# Editing a minibinder against a CHRD domain-containing protein

The target is a CHRD domain-containing protein from an Acidobacteriota bacterium.

Target sequence: MSNKFRYLIRVITFSFIAGIGVSAQTSLPAAYTSSSGSYILTLNSAGSESIKVKVDGSFTINSAGNDDTVKGTLLLSLNEETRLKIAGQMQGGSQSVPANITRSDVIGHFVKGTSCPTIRLAVEPLDLKTGGIEGRTGRLIFEFHETRDQMAELFCVWTRQINARKSRRGVVAAINKLMLGSQQ

Starting binder: SSALFAIIMFLFSAFLRNQNDKGMSPKERRRQFRMIVQLMEKFGDLEDREEEEEEERRRRRRR

Here is the predicted structure of the unmutated complex.
Amino acid sequence: MSNKFRYLIRVITFSFIAGIGVSAQTSLPAAYTSSSGSYILTLNSAGSESIKVKVDGSFTINSAGNDDTVKGTLLLSLNEETRLKIAGQMQGGSQSVPANITRSDVIGHFVKGTSCPTIRLAVEPLDLKTGGIEGRTGRLIFEFHETRDQMAELFCVWTRQINARKSRRGVVAAINKLMLGSQQ
Amino acid sequence: SSALFAIIMFLFSAFLRNQNDKGMSPKERRRQFRMIVQLMEKFGDLEDREEEEEEERRRRRRR
Repeated sequence: MSNKFRYLIRVITFSFIAGIGVSAQTSLPAAYTSSSGSYILTLNSAGSESIKVKVDGSFTINSAGNDDTVKGTLLLSLNEETRLKIAGQMQGGSQSVPANITRSDVIGHFVKGTSCPTIRLAVEPLDLKTGGIEGRTGRLIFEFHETRDQMAELFCVWTRQINARKSRRGVVAAINKLMLGSQQ
Repeated sequence: SSALFAIIMFLFSAFLRNQNDKGMSPKERRRQFRMIVQLMEKFGDLEDREEEEEEERRRRRRR
């Protein structure tokens, strides 16, 4: 079996190679980004009470885990009005309040029973530091809407297999492979 | 089962390399992708059946 299997793979690969270039292996990773949502961020500064501000947020998935988790990048964006409010209450100018707060290597968990056409991903509360200001999120829910692209379809398969309690190591490996490969 | 997983991942990796080729039409790219995804779902089902059959054999041997 092993030798015939390896021979068969080599024959199949040879049949595919006639049109394949060698340029694809070093391209930028593919990403899968949630729709933008609105979230509450609690901010603390020295000498004042905490304030709650509304921020726009999205989550970009960069890898999938065999433990049914994802790893990705959280982006929180503050509009000018919110930055001015924070600056006025925290004794700083609006330029001291960043417009964007990012956190890499954030773990996400699928909401139980989630599936297409809208996949919901939960991120547990996080502590954030930005510009001498400490912040904390609550539990964040990000929505990934069904689209026609390859990554969205793989996530639909993954969530269906999780909900069905089926083996999913194949789709997880495919997601990670697609995220590493060039999409061009 | 592990051989089948390796075949699927080989086919998917080859597809990913091939889809960046200027010679593949968008229709053919989508067709090949959907075929590979269907194989992934089918093989997930086959892996679960094999695990159930192995567990049943273990129960029978304990009798």

Every structure and binding outcome here is computed rather than measured.

## Mutant 1

F12T in the binder: keep or toss?

Prediction: Toss; modelled binding worsens. Binder F12, in helix 1, lies against target A174 and K177. Threonine still reaches both and adds target L178, so lost partners do not explain the result. The larger ring may bury this patch better than a small polar group.

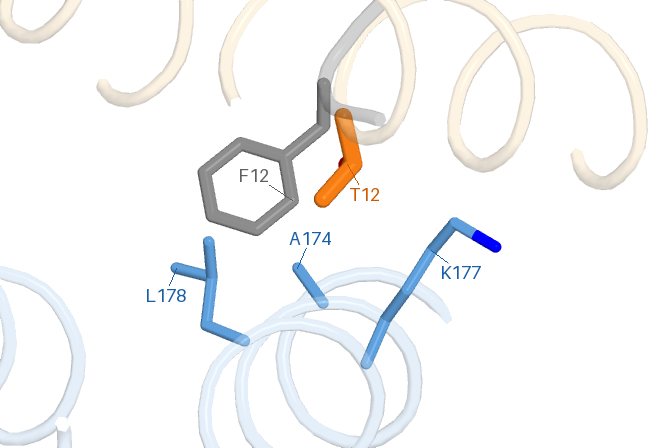
F12T beside target A174, K177 and L178, with the old side chain gray, the new orange and target residues blue. Each close-up shows one of several predicted models, with close polar atoms joined by dashes; the discussion ignores those that don't recur across predictions.

## Mutant 2

Assume N20R+V37L is introduced. Is binding predicted to drop?

Prediction: No, it is predicted to rise, making this the baseline. In helix 2, binder V37 only grazes target E153, L154 and V157; leucine settles against all three, and the pose shifts. Binder position 20 has no stable contact before or after, so leucine's longer reach is a plausible cause, though neither edit is tested alone.

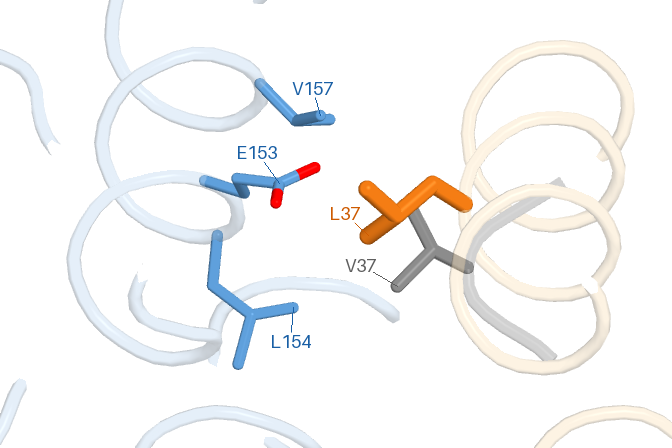
V37L beside target E153, L154 and V157.

## Mutant 3

Would R30A+E47Y bind more weakly than the baseline, or more strongly?

Prediction: More weakly, most likely, so both helix 2 edits are dropped. Alanine loses binder R30's salt bridge to target E153 and hydrogen bond to the target R148 backbone. Tyrosine still rests on target S167 but gives up binder E47's hydrogen bond to it and salt bridge to target R169. Either lost charge pair could matter.

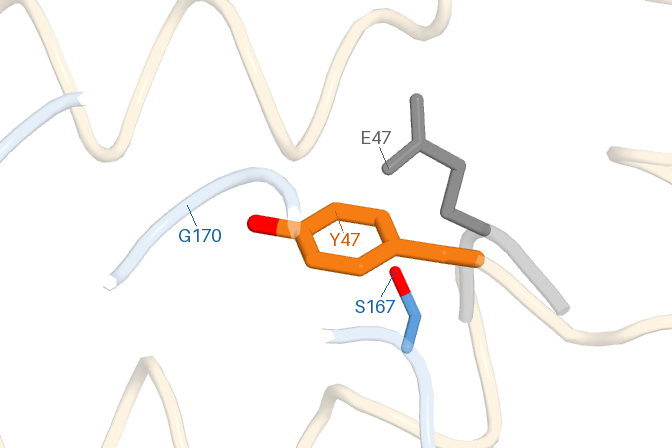
E47Y beside target S167 and G170.

## Mutant 4

Does M40I bind more tightly or more loosely than the baseline?

Prediction: More tightly in the model, and it becomes the baseline. Binder M40, in helix 2, contacts target L154 and A174, while its backbone hydrogen-bonds to target Q161. Isoleucine sits against target V171 instead, in a shifted pose. Its compact, branched shape may seat the helix better on this nonpolar surface.

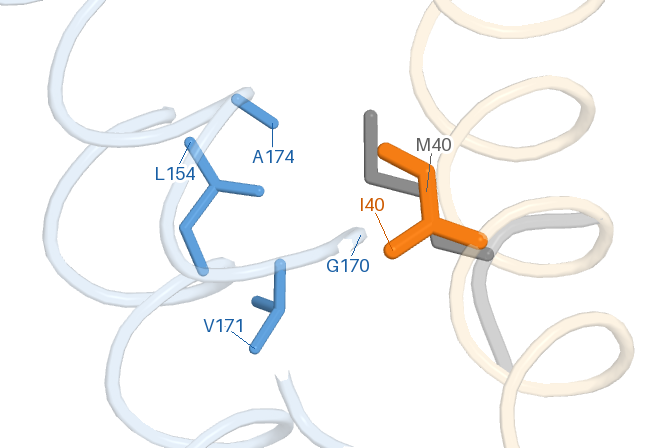
M40I beside target L154, G170, V171 and A174.

## Mutant 5

What is the likely effect of F10A+L16I?

Prediction: Likely no real change, so the baseline stays. In helix 1, binder position 10 has no lasting target contact with or without its ring. Isoleucine preserves binder L16's packing against target K177 and L178 and adds target G181, consistent with a conservative hydrophobic swap.

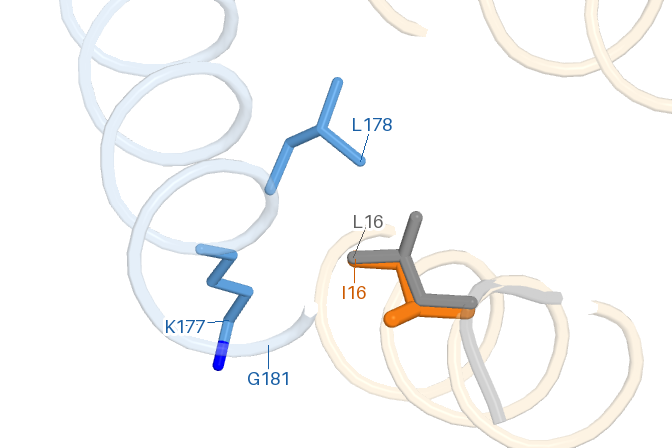
L16I beside target K177, L178 and G181.

## Mutant 6

S13Y+R29L: keep or toss?

Prediction: Toss; computed binding worsens. Binder S13, in helix 1, hydrogen-bonds to target K177, whereas the bulkier tyrosine only leans against it. In helix 2, leucine loses binder R29's faint contact with target Q150. The missing hydrogen bond may be responsible, but the edits are not separated.

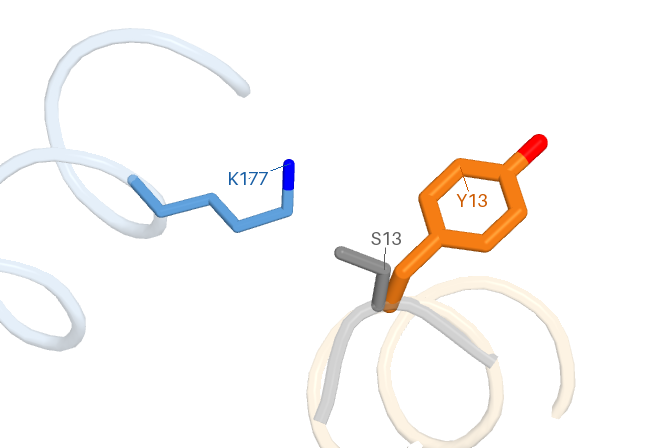
S13Y beside target K177.

## Mutant 7

Suppose F15Q+R34D+L37Y is introduced. Is binding predicted to drop?

Prediction: Yes, it is predicted to drop sharply, and the baseline stands. The mutant has no reliable pose, so only the old contacts offer clues. Aspartate puts a like charge where binder R34 pairs with target E153, and tyrosine may crowd binder L37's place against target E153 and L154. Binder F15 only brushes target Q150. No single edit can be blamed.

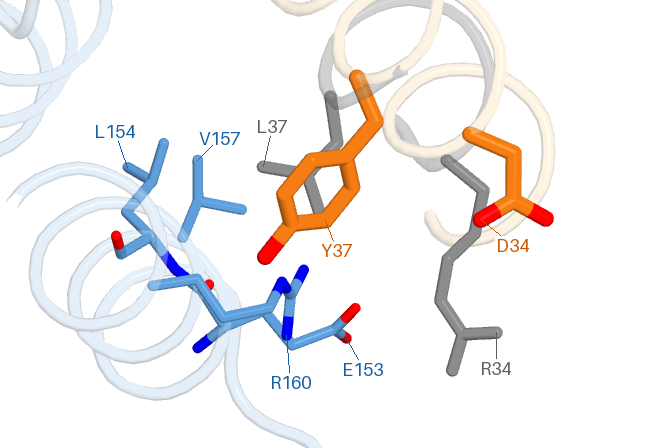
L37Y and R34D, overlaid on the baseline pose, beside target E153, L154, V157 and R160.

## Mutant 8

Would S1W+K22V+F33L be a weaker binder than the baseline, or a stronger one?

Prediction: Much weaker, most likely, so it is discarded. Binder F33, in helix 2, covers target Q150, E153 and L154; leucine misses the last. The two loop positions have little or no target contact. Elsewhere, packing is lost between binder F43 and target G170, and between binder E47 and target R169. Removing the ring is a plausible but unisolated cause.

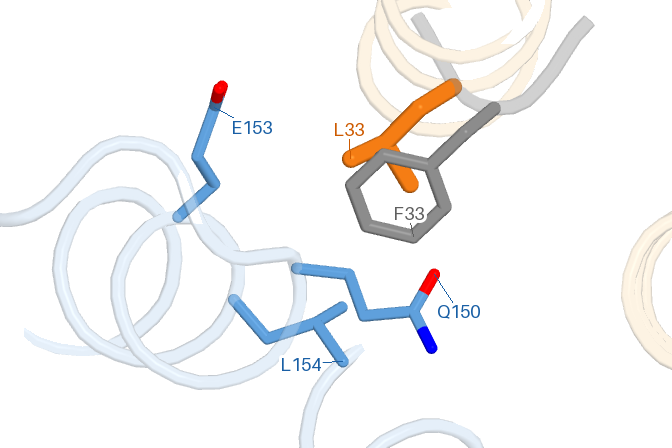
F33L beside target Q150, E153 and L154.

## Mutant 9

Does F12I+R20Q+F43L hold the target more tightly or more loosely than the baseline?

Prediction: Neither; it is expected to bind about as well and is not adopted. Isoleucine retains binder F12's contacts with target A174 and K177. Given threonine's result, a nonpolar side chain may matter more here than a ring. Binder R20's hydrogen bond to target Q184 disappears, as does most of binder F43's packing against target R169 and G170. New contacts, including binder F15 with target Q150, may compensate.

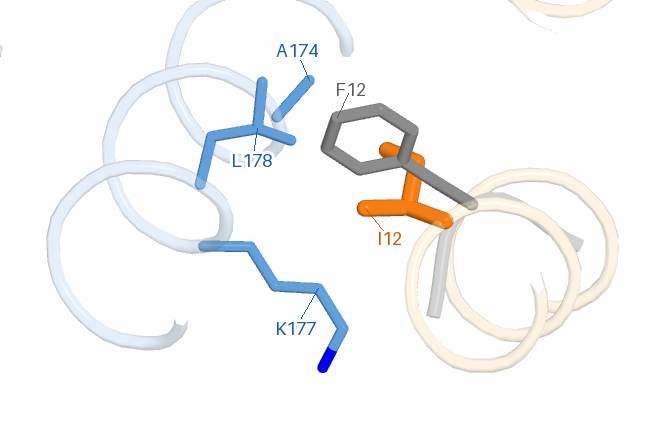
F12I beside target A174, K177 and L178.

## Mutant 10

What is L16I+R34E+D48Y likely to do?

Prediction: Likely little to binding; the baseline is unchanged. Binder I16 still meets target K177 and L178, and binder Y48 rests on target K166 as aspartate does. Reversing the charge at binder position 34 trades a salt bridge with target E153 for one with target R148, which may explain the tolerance.

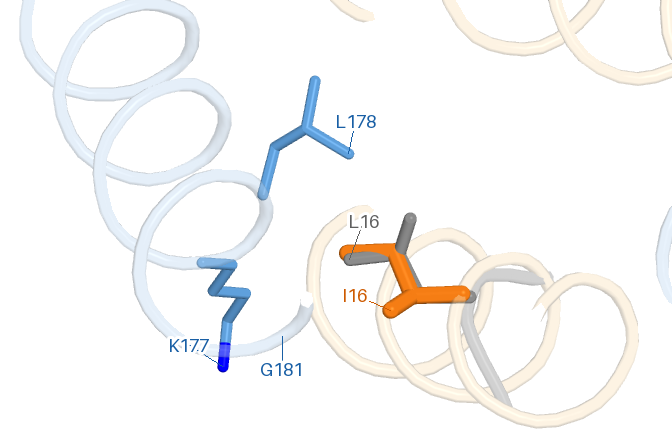
L16I beside target K177, L178 and G181.

## Mutant 11

R34N+I40W: keep or toss?

Prediction: Either; modelled binding is about the same, and the baseline stays. Asparagine forfeits the salt bridge to target E153. Tryptophan exchanges target V171 for G170 and A174, and its backbone hydrogen-bonds to target Q161. Binder position 40 apparently has room for bulk, although gains and losses could be cancelling.

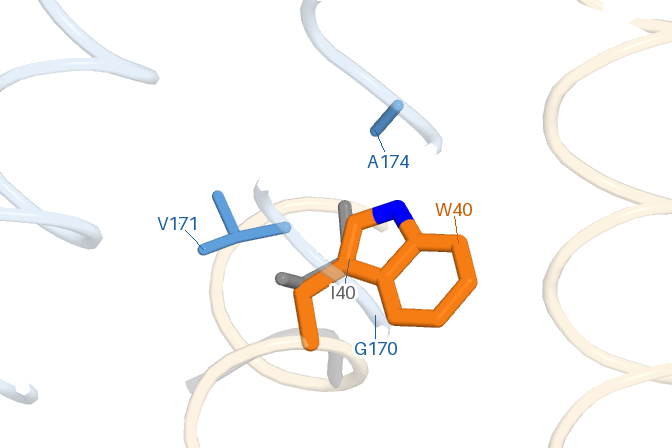
I40W beside target G170, V171 and A174.

## Mutant 12

Assume N18Q is introduced. Is binding predicted to fall?

Prediction: No, it is predicted to stay level, and the edit is left out. Binder N18, in helix 1, has no consistent partner. The longer glutamine only skims target F16, G19 and I20, probably too lightly to matter.

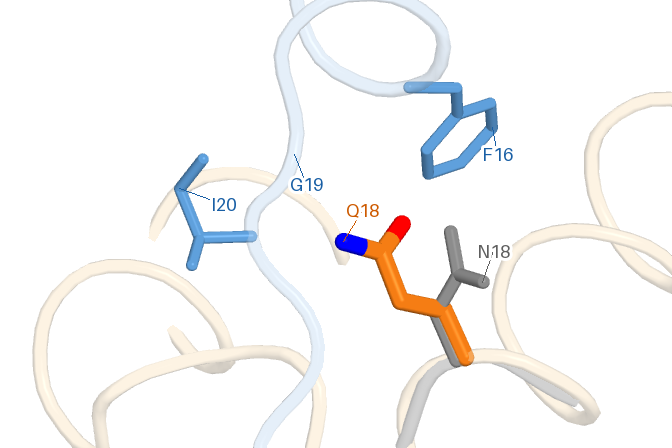
N18Q beside target F16, G19 and I20.

## Mutant 13

Would K22I+F33Y weaken or strengthen binding relative to the baseline?

Prediction: Probably neither, so the baseline holds. Binder I22, in the loop, hardly reaches target I20 and V22. Binder Y33 loses packing against target E153 and L154 but stays on target Q150 and hydrogen-bonds to its backbone. Keeping a ring while adding that bond may offset the loss.

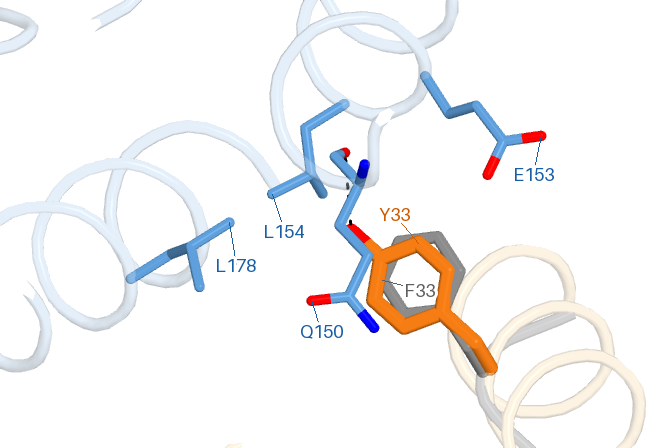
F33Y beside target Q150, E153, L154 and L178.

## Mutant 14

Is binding tighter or looser with S13T+F33M+F43W?

Prediction: Far looser in the model, so these edits are dropped. Threonine loses binder S13's hydrogen bond to target K177. Flexible methionine keeps target Q150 and L154 but not E153, while tryptophan retains target R169 and G170. The losses at binder positions 13 and 33 echo mutants 6 and 8, though again neither is isolated.

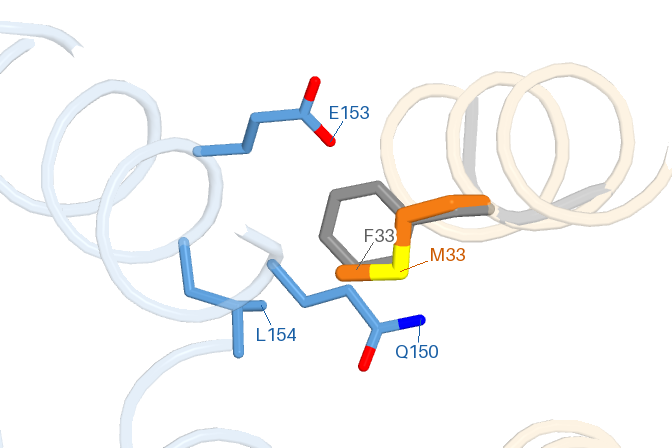
F33M beside target Q150, E153 and L154.

## Mutant 15

What effect is expected from R30T?

Prediction: Likely no real change, and the baseline remains. Binder R30 now sits near the like-charged target R148, without the salt bridge it has in the earlier pose. Threonine removes that possible repulsion but finds no stable partner, suggesting the position contributes little here.

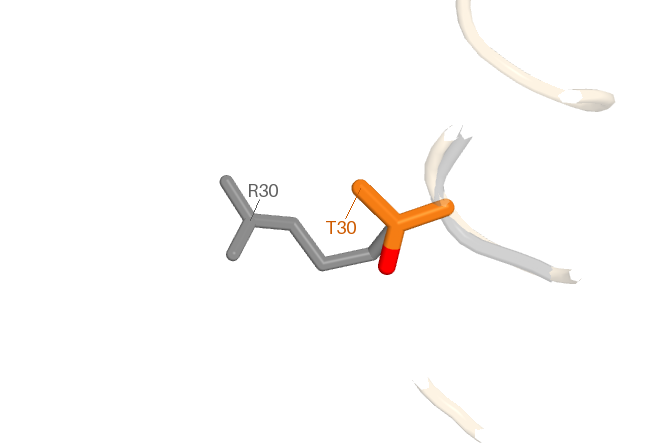
R30T, with no target residue close enough to draw.

## Mutant 16

S2E+L16I+F43L: keep or toss?

Prediction: Keep; computed binding improves, giving a new baseline. Early in helix 1, binder S2 scarcely meets target R169, whereas glutamate forms a salt bridge with it. Binder I16 retains target K177 and L178, and binder L43 only grazes target G170. Binder F15 also gains packing against target Q150, and the binder I40 backbone bonds to target Q161. Since L16I and F43L both appear in neutral mutants, the salt bridge is an appealing explanation, but S2E is never tested alone.

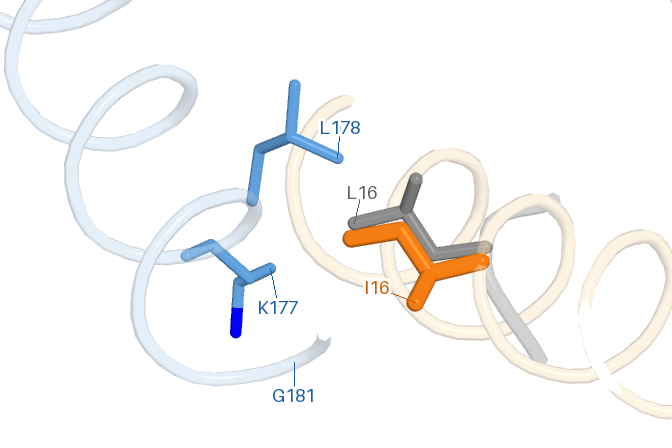
L16I beside target K177, L178 and G181.

## The resulting design

Mutant 16 is the best overall, carrying S2E+L16I+N20R+V37L+M40I+F43L. It is predicted to bind far better than the starting binder, with a confidently modelled interface.

Final binder: SEALFAIIMFLFSAFIRNQRDKGMSPKERRRQFRMILQLIEKLGDLEDREEEEEEERRRRRRR

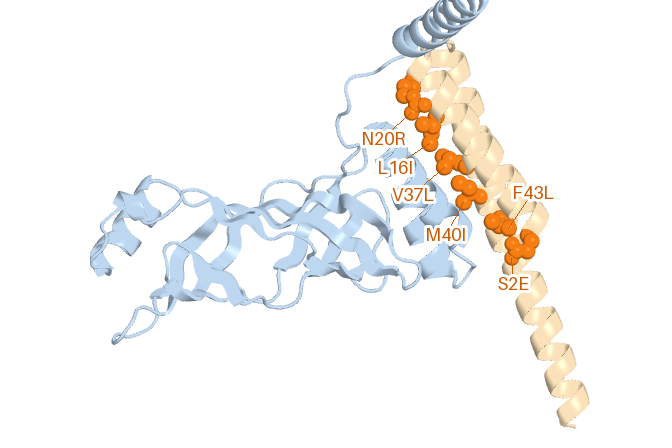
The whole final complex, with the target pale blue, the binder pale orange and side chains that differ from the start as orange spheres.

## What this target wants

The predictions favor a nonpolar core spanning both binder helices. Helix 1 places F5, M9, F12 and I16 along the target's R169 to L178 stretch, with isoleucine apparently tolerated at binder position 12. In helix 2, they favor an aromatic residue at 33 against target Q150, leucine at 37 against target E153 and L154, and isoleucine over methionine at 40 against target V171.

Around that core, the favored design pairs binder acids with target bases: E2 and E47 with R169, E41 with R160, and D45 with K166. Binder S13 supplies a hydrogen bond to target K177.

The predictions disfavor threonine at binder position 12. Less certainly, because the edits come in groups, they argue against replacing binder S13 or E47, removing the ring at 33, or combining F15Q+R34D+L37Y.